# Nanobody changes against coenzyme PQQ synthesis protein D

The binder covers a largely helical surface of coenzyme PQQ synthesis protein D from Pseudomonadota, along with neighbouring loops and strands. The surface mixes hydrophobic and charged side chains, and the binder, a 122-residue nanobody, reaches it with all three CDR loops.

Target: MPSRVARRTRRVTAHHRRTQKGRHAMMPMPADAGPSARPRLSQLFRLHWEPGERVYVLRYPQGMVKLNPSAGEILSRCDGTRELDEIIDELEALFGASGLAPDVYRFIDHARQRGWLD

Starting design: QVQLVETGGGLVQAGGSLRLSCAASGNTIGLYDMGWYRQAPGKQRELVAAIYHRDITDYADSVQGRFTISRDNAKNAVYLQMNSLTPEDTAVYFCNARKLSFNPEEKGPNYWGQGTQVTVSS

Folding the sequences together gives this model.
Amino acid sequence: MPSRVARRTRRVTAHHRRTQKGRHAMMPMPADAGPSARPRLSQLFRLHWEPGERVYVLRYPQGMVKLNPSAGEILSRCDGTRELDEIIDELEALFGASGLAPDVYRFIDHARQRGWLD
Amino acid sequence: QVQLVETGGGLVQAGGSLRLSCAASGNTIGLYDMGWYRQAPGKQRELVAAIYHRDITDYADSVQGRFTISRDNAKNAVYLQMNSLTPEDTAVYFCNARKLSFNPEEKGPNYWGQGTQVTVSS
């Protein structure tokens, strides 16, 4: 079973005014509403919380991956309904921290490379 | 990069109580899984209690029901309330912080305090 689909898409660029959400403006994102704008877990995978082991698990037809806590919290928000800025805001509130944007961007890039995200 | 300082250890009679505190500096404890470990003379260091993100807790079987871990993010501190102490609880108690990693296949680095002695007399 293929566990990963590598697709190379053209970059999509658009410029919009972002007067209400300026705190993430240091790292511009494509404004187009393509898959990278609102990350979505690939339908090849299912994210589960395992109460007995207290971990998120990413299941696919031939196996599973146990995730560390930050990976689980990011992927649980990758349901296609949240922009990256919204995900970052939620995580900063959850962890009581600031400056998580670079970490979240890096995670998203790695997750896409692994075929976890569309 | 986080620094941890434990306080609250000491000598206590069996059946008594102590409250350990771990003050963190240099970073917010919100980015860490926090825990208490202990090491008795001649024994390996063992997990006593941990508190994870979303305040999910875990306890060693030997302390379940007697010890309570908690944290206060505003004070950047973690606590261990120890009740019904027995001489078997005598050890140096260490605060631990493991930084959350945003690489899904890695655990972050561990940081340790210097420890605080707890001695329970019979």
């Amino acid at each position: 079973m293929p566990s990963r689909v590598a697709r190379r898409t053209r970059r999509v660029t658009a410029h919009h005014r972002r007067t209400q959400k300026g705190r993430h403006a240091m790292m511009p994102m494509p404004a187009d509403a393509g898959p990278s704008a609102r990350p979505r877990l690939s339908q090849l995978f299912r994210l589960h919380w395992e109460p007995g082991e207290r971990v998120y698990v990413l299941r696919y037809p031939q196996g599973m991956v146990k995730l560390n806590p930050s990976a689980g919290e990011i992927l649980s928000r990758c349901d296609g309904t949240r922009e990256l800025d919204e995900i970052i805001d939620e995580l900063e509130a959850l962890f009581g921290a600031s400056g998580l944007a670079p970490d979240v961007y890096r995670f998203i890039d790695h997750a896409r490379q692994r075929g976890w995200l569309d | 990069q986080v620094q941890l300082v434990e306080t609250g250890g000491g000598l206590v009679q069996a059946g008594g109580s102590l409250r350990l505190s771990c003050a963190a500096s240099g970073n917010t404890i919100g980015l860490y899984d926090m825990g208490w470990y202990r090491q008795a003379p001649g024994k390996q260091r063992e997990l006593v209690a941990a508190i994870y993100h979303r305040d999910i807790t875990d306890y060693a079987d030997s302390v379940q029901g007697r010890f309570t871990i908690s944290r206060d993010n505003a004070k950047n501190a973690v606590y261990l309330q120890m009740n019904s102490l027995t001489p078997e609880d005598t050890a140096v108690y260490f605060c631990n912080a493991r930084k959350l990693s945003f690489n899904p296949e890695e655990k972050g680095p561990n940081y340790w305090g210097q420890g605080t002695q707890v001695t329970v007399s019979s």

All structures and binding outcomes here are computed predictions, with no measurements behind them. Numbering is sequential along each chain and follows no antibody scheme. Each mutant is made from, and compared with, the best design so far, called the incumbent.

## F102Y

In CDR3, binder Phe102 packs against target Ser70, Ile74, Leu100 and Asp103. The F102Y mutant is predicted to associate far less readily than the incumbent. No reliable pose emerges, which suggests that this partly hydrophobic site cannot accommodate an added hydroxyl.

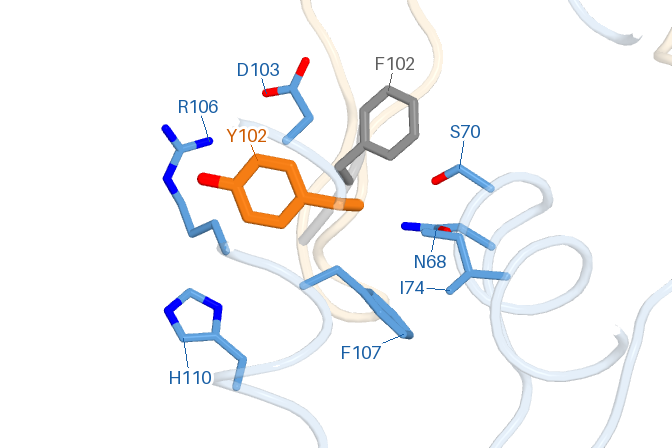
F102Y laid onto the earlier pose near target Ser70, Ile74 and Asp103, with the old side chain gray, the new orange and target residues blue. In every panel, a dashed line is a polar contact in that particular model; the text follows the consensus of the predictions, so the two can differ.

## G30K/L31M

In CDR1, binder Gly30 grazes target Phe95, while binder Leu31 rests on target Phe95 and Ala97. Against the incumbent, G30K/L31M is expected to bind much more weakly. Its placement is uncertain. Lysine may crowd the loop, or methionine may fit less well than leucine.

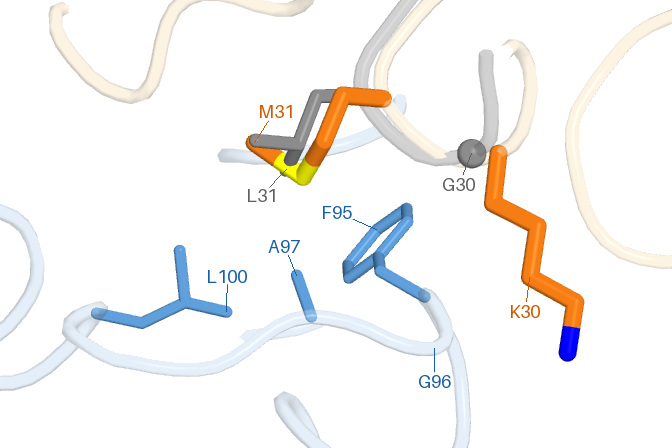
G30K/L31M beside target Phe95, Gly96 and Ala97.

## H53R/E106H

Binder His53, in CDR2, touches target Pro69 and hydrogen-bonds to target Glu73. The backbone of binder Glu106, in CDR3, bonds to target Asn68. The predicted interface of H53R/E106H is worse than the incumbent's. Arginine could in principle pair with the glutamate, but without a dependable pose the cause stays open.

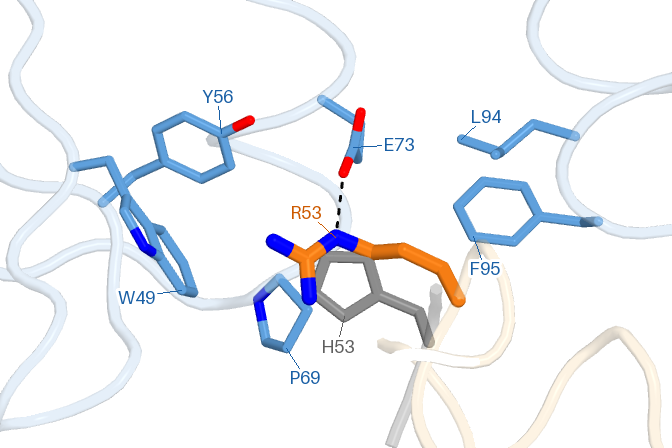
H53R among target Trp49, Pro69, Glu73 and Phe95.

## I56R/L100F

Binder Ile56, in CDR2, leans on target Arg54, and binder Leu100, in CDR3, on target Pro69 and Phe95. With I56R/L100F, predicted recognition deteriorates sharply. The mutant has no convincing pose; repulsion between arginines and the bulk of the new ring are both possible causes.

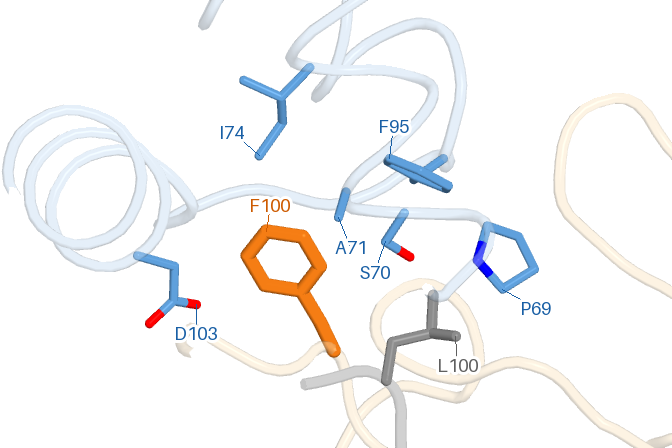
L100F near target Pro69, Ser70 and Phe95.

## G30V

G30V alone replaces the binder glycine that skims target Phe95. The modelled bond with the target is far weaker than the incumbent's. No clear pose forms. As with lysine, the loop may lack room for a side chain, or need a backbone shape that favors glycine.

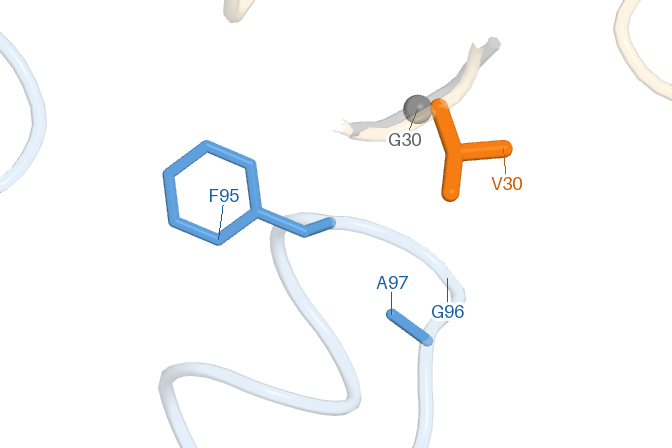
G30V beside target Phe95, Gly96 and Ala97.

## T57A/D58E

In CDR2, binder Thr57 brushes target Arg54, and binder Asp58 packs and forms a salt bridge with it. T57A/D58E is predicted to associate about as readily as the incumbent, which stays. Ala57 makes no lasting contact and binder Leu31 leaves target Phe95, but Glu58 keeps the bridge. Charge seems to matter more than length here.

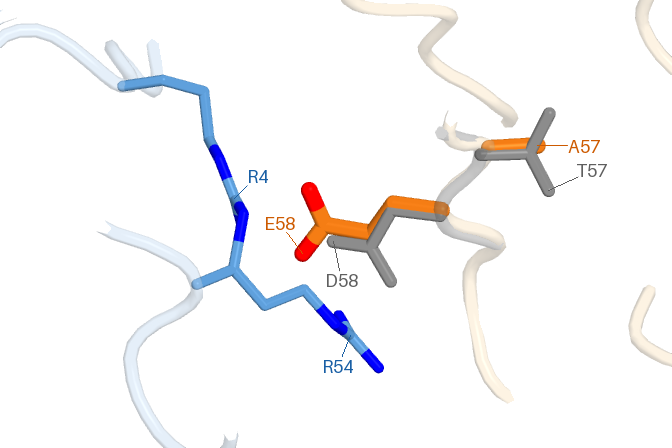
T57A/D58E with target Arg4 and Arg54, the old binder laid onto the new pose.

## T57R/S101G

Binder Thr57 lies at the edge of target Arg54, and the backbone of binder Ser101, in CDR3, bonds to target Asn68 and Ser70. T57R/S101G is expected to bind more weakly than the incumbent. Both positions keep their contacts, and binder Asn103 gains a hydrogen bond to target His110. However, binder Leu31 loses target Phe95 and binder Leu100 loses target Pro69, perhaps because glycine loosens CDR3.

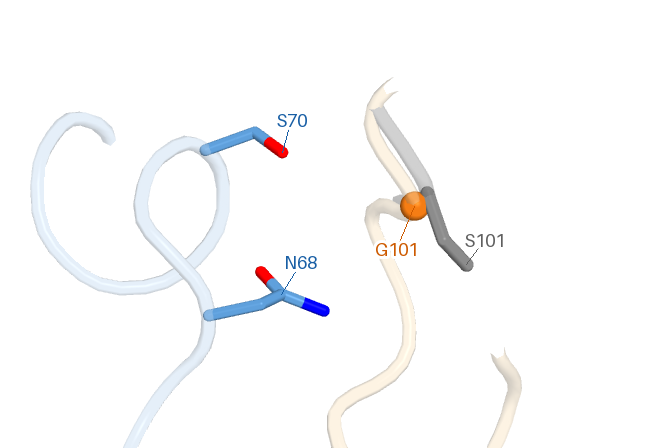
S101G next to target Asn68 and Ser70.

## R54K/L100D

Binder Arg54, in CDR2, bonds to target Tyr56 and forms a salt bridge with target Glu73, close to the like-charged target Arg77. Binder Leu100 covers target Pro69 and Phe95. R54K/L100D has a poorer predicted interface than the incumbent.

Lys54 keeps both bonds, while Asp100 turns to hydrogen-bond with target Asn68 and Ser70. The pose shifts: binder His53 gains target Phe95, but binder Ser101, Pro104 and Glu106 each lose a contact. The new bonds apparently fail to repay the disturbance to CDR3.

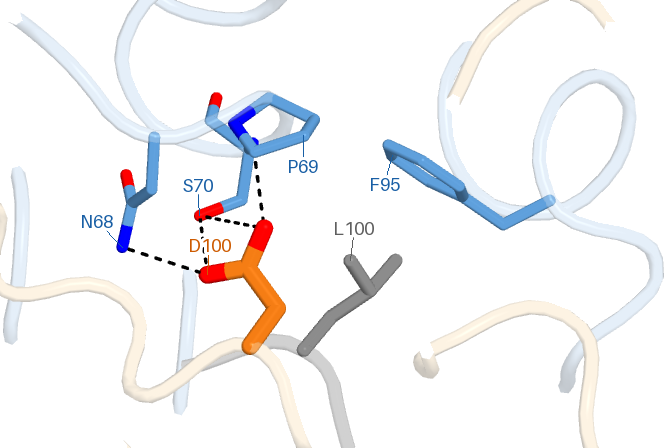
L100D with target Asn68, Pro69, Ser70 and Phe95.

## G30D/I56D

Binder Gly30 only just reaches target Phe95, and binder Ile56 packs on target Arg54. With G30D/I56D, predicted recognition falls steeply. No trustworthy pose results. Losing the glycine could be enough, as in G30V, so this says little about aspartate at position 56.

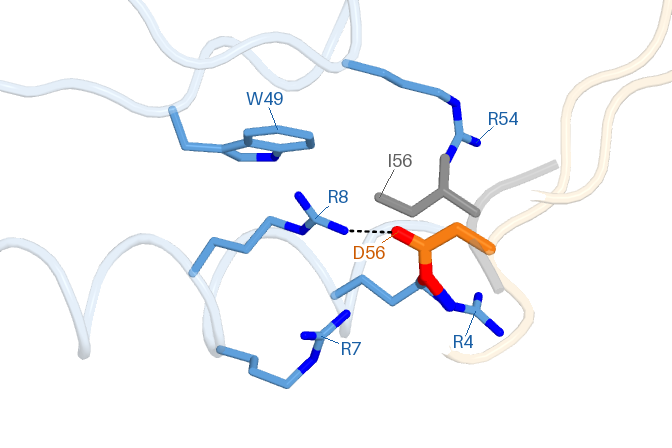
I56D near target Trp49 and Arg54.

## R54P/L100M

Binder Arg54 engages target Tyr56 and Glu73, and binder Leu100 lies against target Pro69 and Phe95. In R54P/L100M, the computed bond is much weaker than in the incumbent. The pose is unresolved. Proline cannot form the salt bridge and may distort CDR2, though methionine could also contribute.

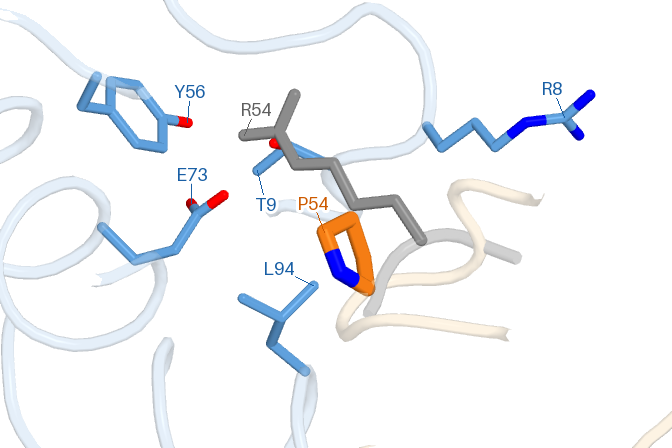
R54P near target Tyr56, Glu73 and Leu94.

## I56F/N103D

Binder Ile56 touches target Arg54, while binder Asn103, in CDR3, bonds through its backbone to target Asn68. I56F/N103D is predicted to associate more readily and becomes the incumbent.

Phe56 reaches both target Trp49 and Arg54, and binder Asp103 keeps the backbone bond. Binder Thr57 gains a backbone bond to target Arg54, though binder Asp58 stops packing there. A ring suits tryptophan and arginine neighbours, but the two changes are not tested separately.

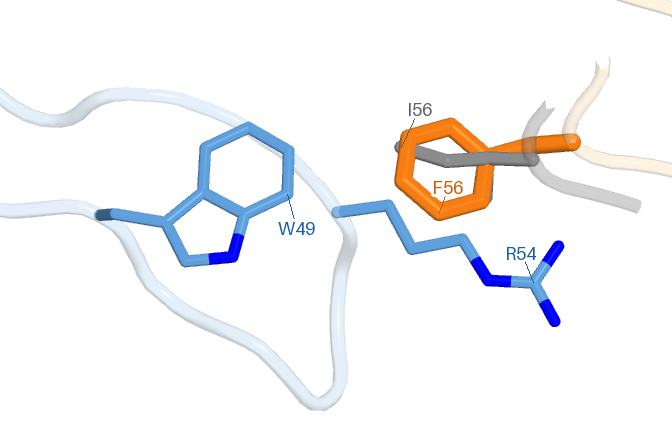
I56F with target Trp49 and Arg54.

## H53W/Y59F

Binder His53 now touches target Pro69, Glu73 and Phe95, with a hydrogen bond to the glutamate. Binder Tyr59, in CDR2, has no persistent contact. H53W/Y59F is expected to bind more tightly and is carried forward.

Trp53 keeps those contacts and adds target Trp49, while Phe59 stays clear of the target. Binder Arg54 gains target Leu94, and binder Leu31 loses target Phe95. The indole plausibly helps by covering more surface while still donating a hydrogen bond, although a contribution from Y59F remains possible.

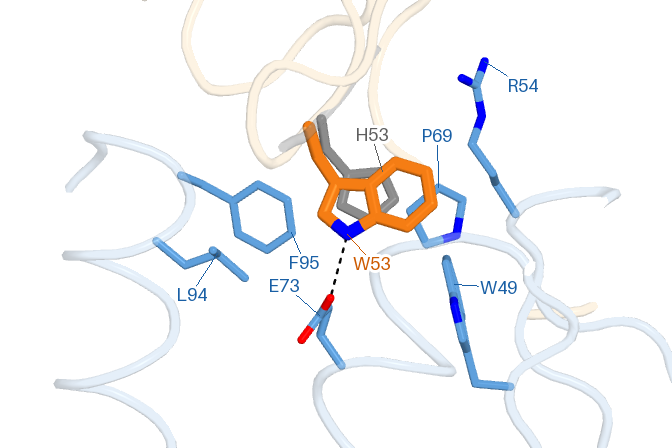
H53W among target Trp49, Pro69, Glu73 and Phe95.

## L100Q

In the incumbent, binder Leu100 packs only on target Phe95. L100Q gives a better predicted interface and takes over as incumbent. Gln100 holds the same contact, while binder Leu31 gains target Phe95 and Leu100, and binder Thr28 loses its packing on target Ala97. A neutral polar side chain may suit this border between polar and hydrophobic surface, letting CDR1 settle differently.

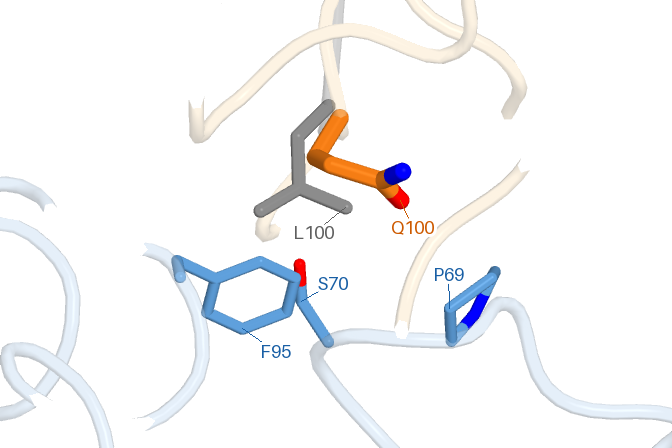
L100Q near target Pro69, Ser70 and Phe95.

## T28H/S101L

Binder Thr28, in CDR1, lightly touches target Gly96 and Ala97, and the backbone of binder Ser101 bonds to target Asn68 and Ser70. With T28H/S101L, predicted recognition worsens greatly.

His28 packs more closely and hydrogen-bonds to target Gly96 and Ser98, and Leu101 keeps its backbone bonds. Yet binder Gln100 leaves target Phe95, and binder Asp103 and Pro104 each lose a backbone bond to target Asn68. Gains at the rim seem unable to offset a disturbed CDR3.

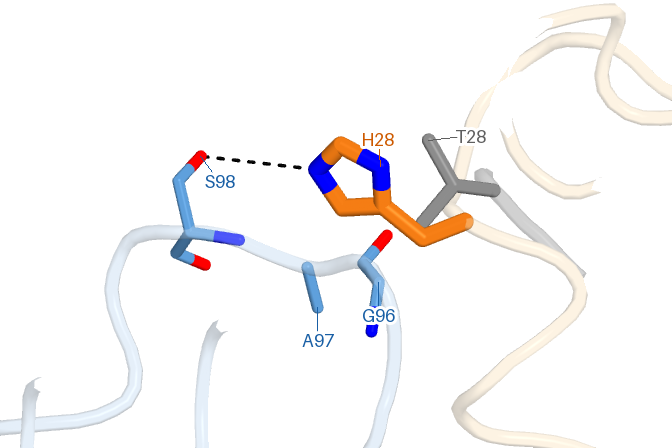
T28H with target Gly96, Ala97 and Ser98.

## W53H/F56I

Binder Trp53 spans target Trp49, Pro69, Glu73 and Phe95, and binder Phe56 meets target Trp49 and Arg54. W53H/F56I restores both starting residues. Its modelled bond is far weaker than the incumbent's.

His53 misses target Phe95 and Ile56 misses target Arg54. Elsewhere, contacts are traded: binder Tyr52 and Asp58 pack on target Arg54, for example, while binder Ser101 loses target Ser70. This supports the value of the two large rings as a pair.

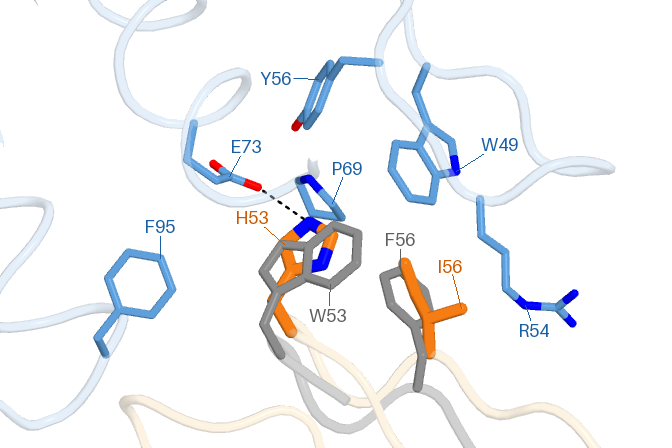
W53H/F56I with target Trp49, Arg54, Pro69, Glu73 and Phe95.

## F56E/E106D

Binder Phe56 lies against target Trp49 and Arg54, and the backbone of binder Glu106 bonds to target Asn68. F56E/E106D is predicted to associate much less readily than the incumbent. Asp106 keeps its bond, but Glu56 loses the tryptophan and scarcely reaches the arginine. Despite added packing by binder Trp53 and Asp58, opposite charge appears a poor substitute for the ring.

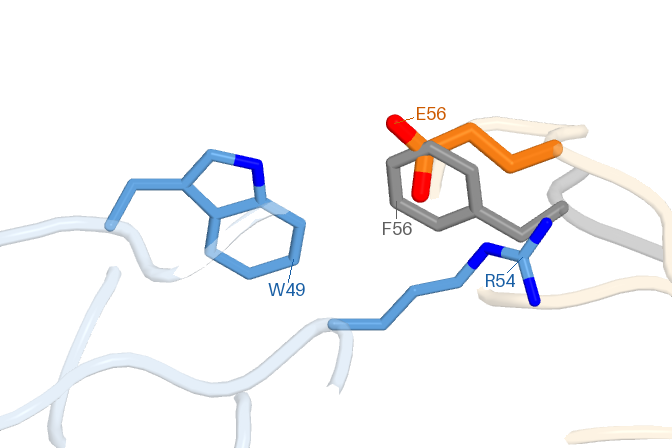
F56E near target Trp49 and Arg54.

## F102Y/P104R

Binder Phe102 sits among target Ser70, Ile74, Leu100 and Asp103. Binder Pro104 packs on target Phe107 and Trp116 and makes backbone bonds with target Asn68. F102Y/P104R is expected to bind far more weakly than the incumbent. No credible pose appears. F102Y alone did the same earlier, so the cost of losing the proline is unknown.

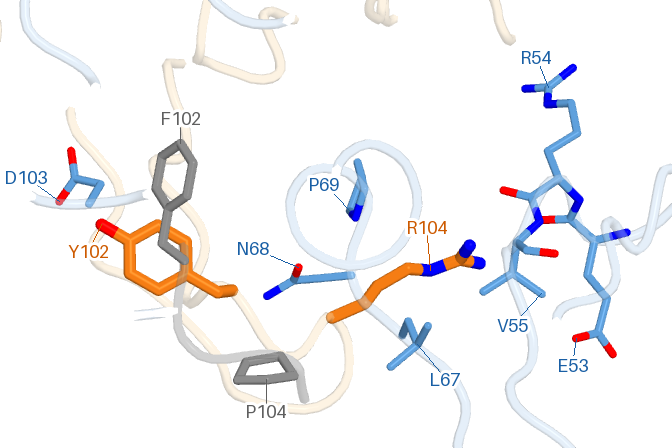
F102Y/P104R laid onto the earlier pose near target Leu67, Asn68, Pro69 and Asp103.

## D58H

Binder Asp58 forms a salt bridge with target Arg54. The predicted interface of D58H is much worse than the incumbent's. His58 makes no sustained contact, though binder Thr28 gains a bond to the backbone of target Gly96. Since glutamate was tolerated earlier, the lost negative charge is the likely cause.

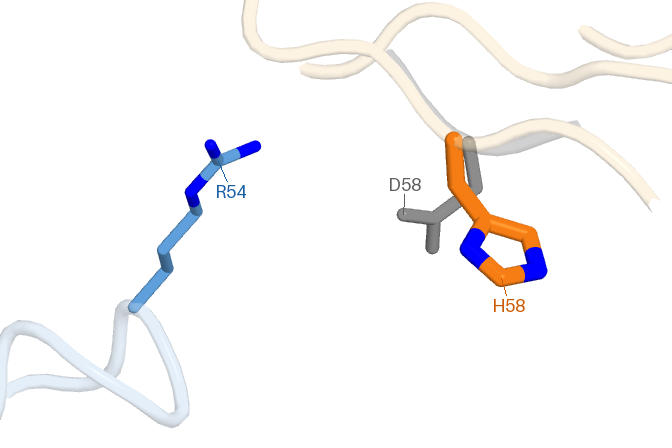
D58H near target Arg54.

## R54Y/T57A

Binder Arg54 pairs with target Glu73 and packs on target Leu94, near target Arg77. The backbone of binder Thr57 bonds to target Arg54. With R54Y/T57A, predicted recognition declines severely. No firm pose is found. T57A was tolerated earlier alongside D58E, so suspicion falls on the salt bridge that tyrosine cannot make.

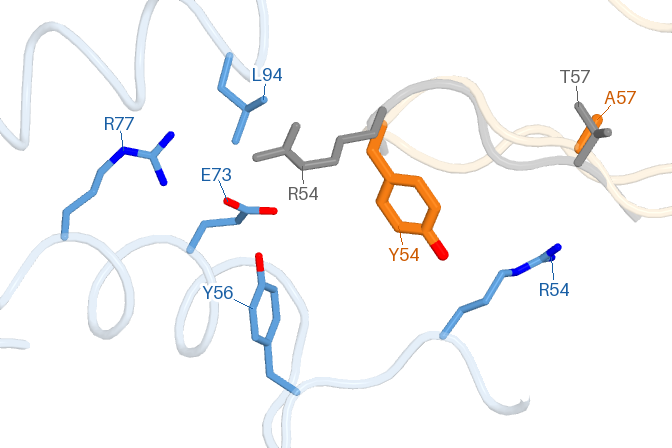
R54Y/T57A laid onto the earlier pose near target Arg54, Tyr56, Glu73, Arg77 and Leu94.

## The best design

The best design carries H53W/I56F/Y59F/L100Q/N103D. It is predicted to bind far better than the starting design, with a confidently modelled interface.

Final sequence: QVQLVETGGGLVQAGGSLRLSCAASGNTIGLYDMGWYRQAPGKQRELVAAIYWRDFTDFADSVQGRFTISRDNAKNAVYLQMNSLTPEDTAVYFCNARKQSFDPEEKGPNYWGQGTQVTVSS

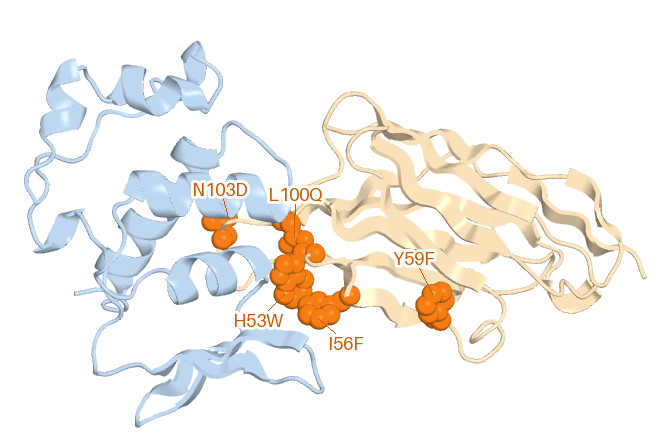
The final complex, with the target pale blue, the binder pale orange and changed side chains as orange spheres.

## What this target wants

In CDR2, the predictions favor large aromatics at binder positions 53 and 56, together covering target Trp49, Arg54, Pro69 and Phe95. They also favor two salt bridges: a positive residue at binder position 54 for target Glu73, and an acid at binder position 58 for target Arg54.

In CDR3, they favor an undisturbed run of backbone bonds to target Asn68 and Ser70, neutral glutamine at binder position 100, and binder Phe102 against target Ile74 and Leu100. The best design also retains binder Ser101, Pro104 against target Phe107 and Trp116, and Glu105 paired with target Arg114, although none is tested alone. In CDR1, it keeps binder Gly30, with Leu31 on the hydrophobic patch around target Phe95.

The predictions argue against a side chain at binder position 30, tyrosine at 102, removing either CDR2 charge, and gaining new hydrogen bonds at the expense of the existing CDR3 contacts.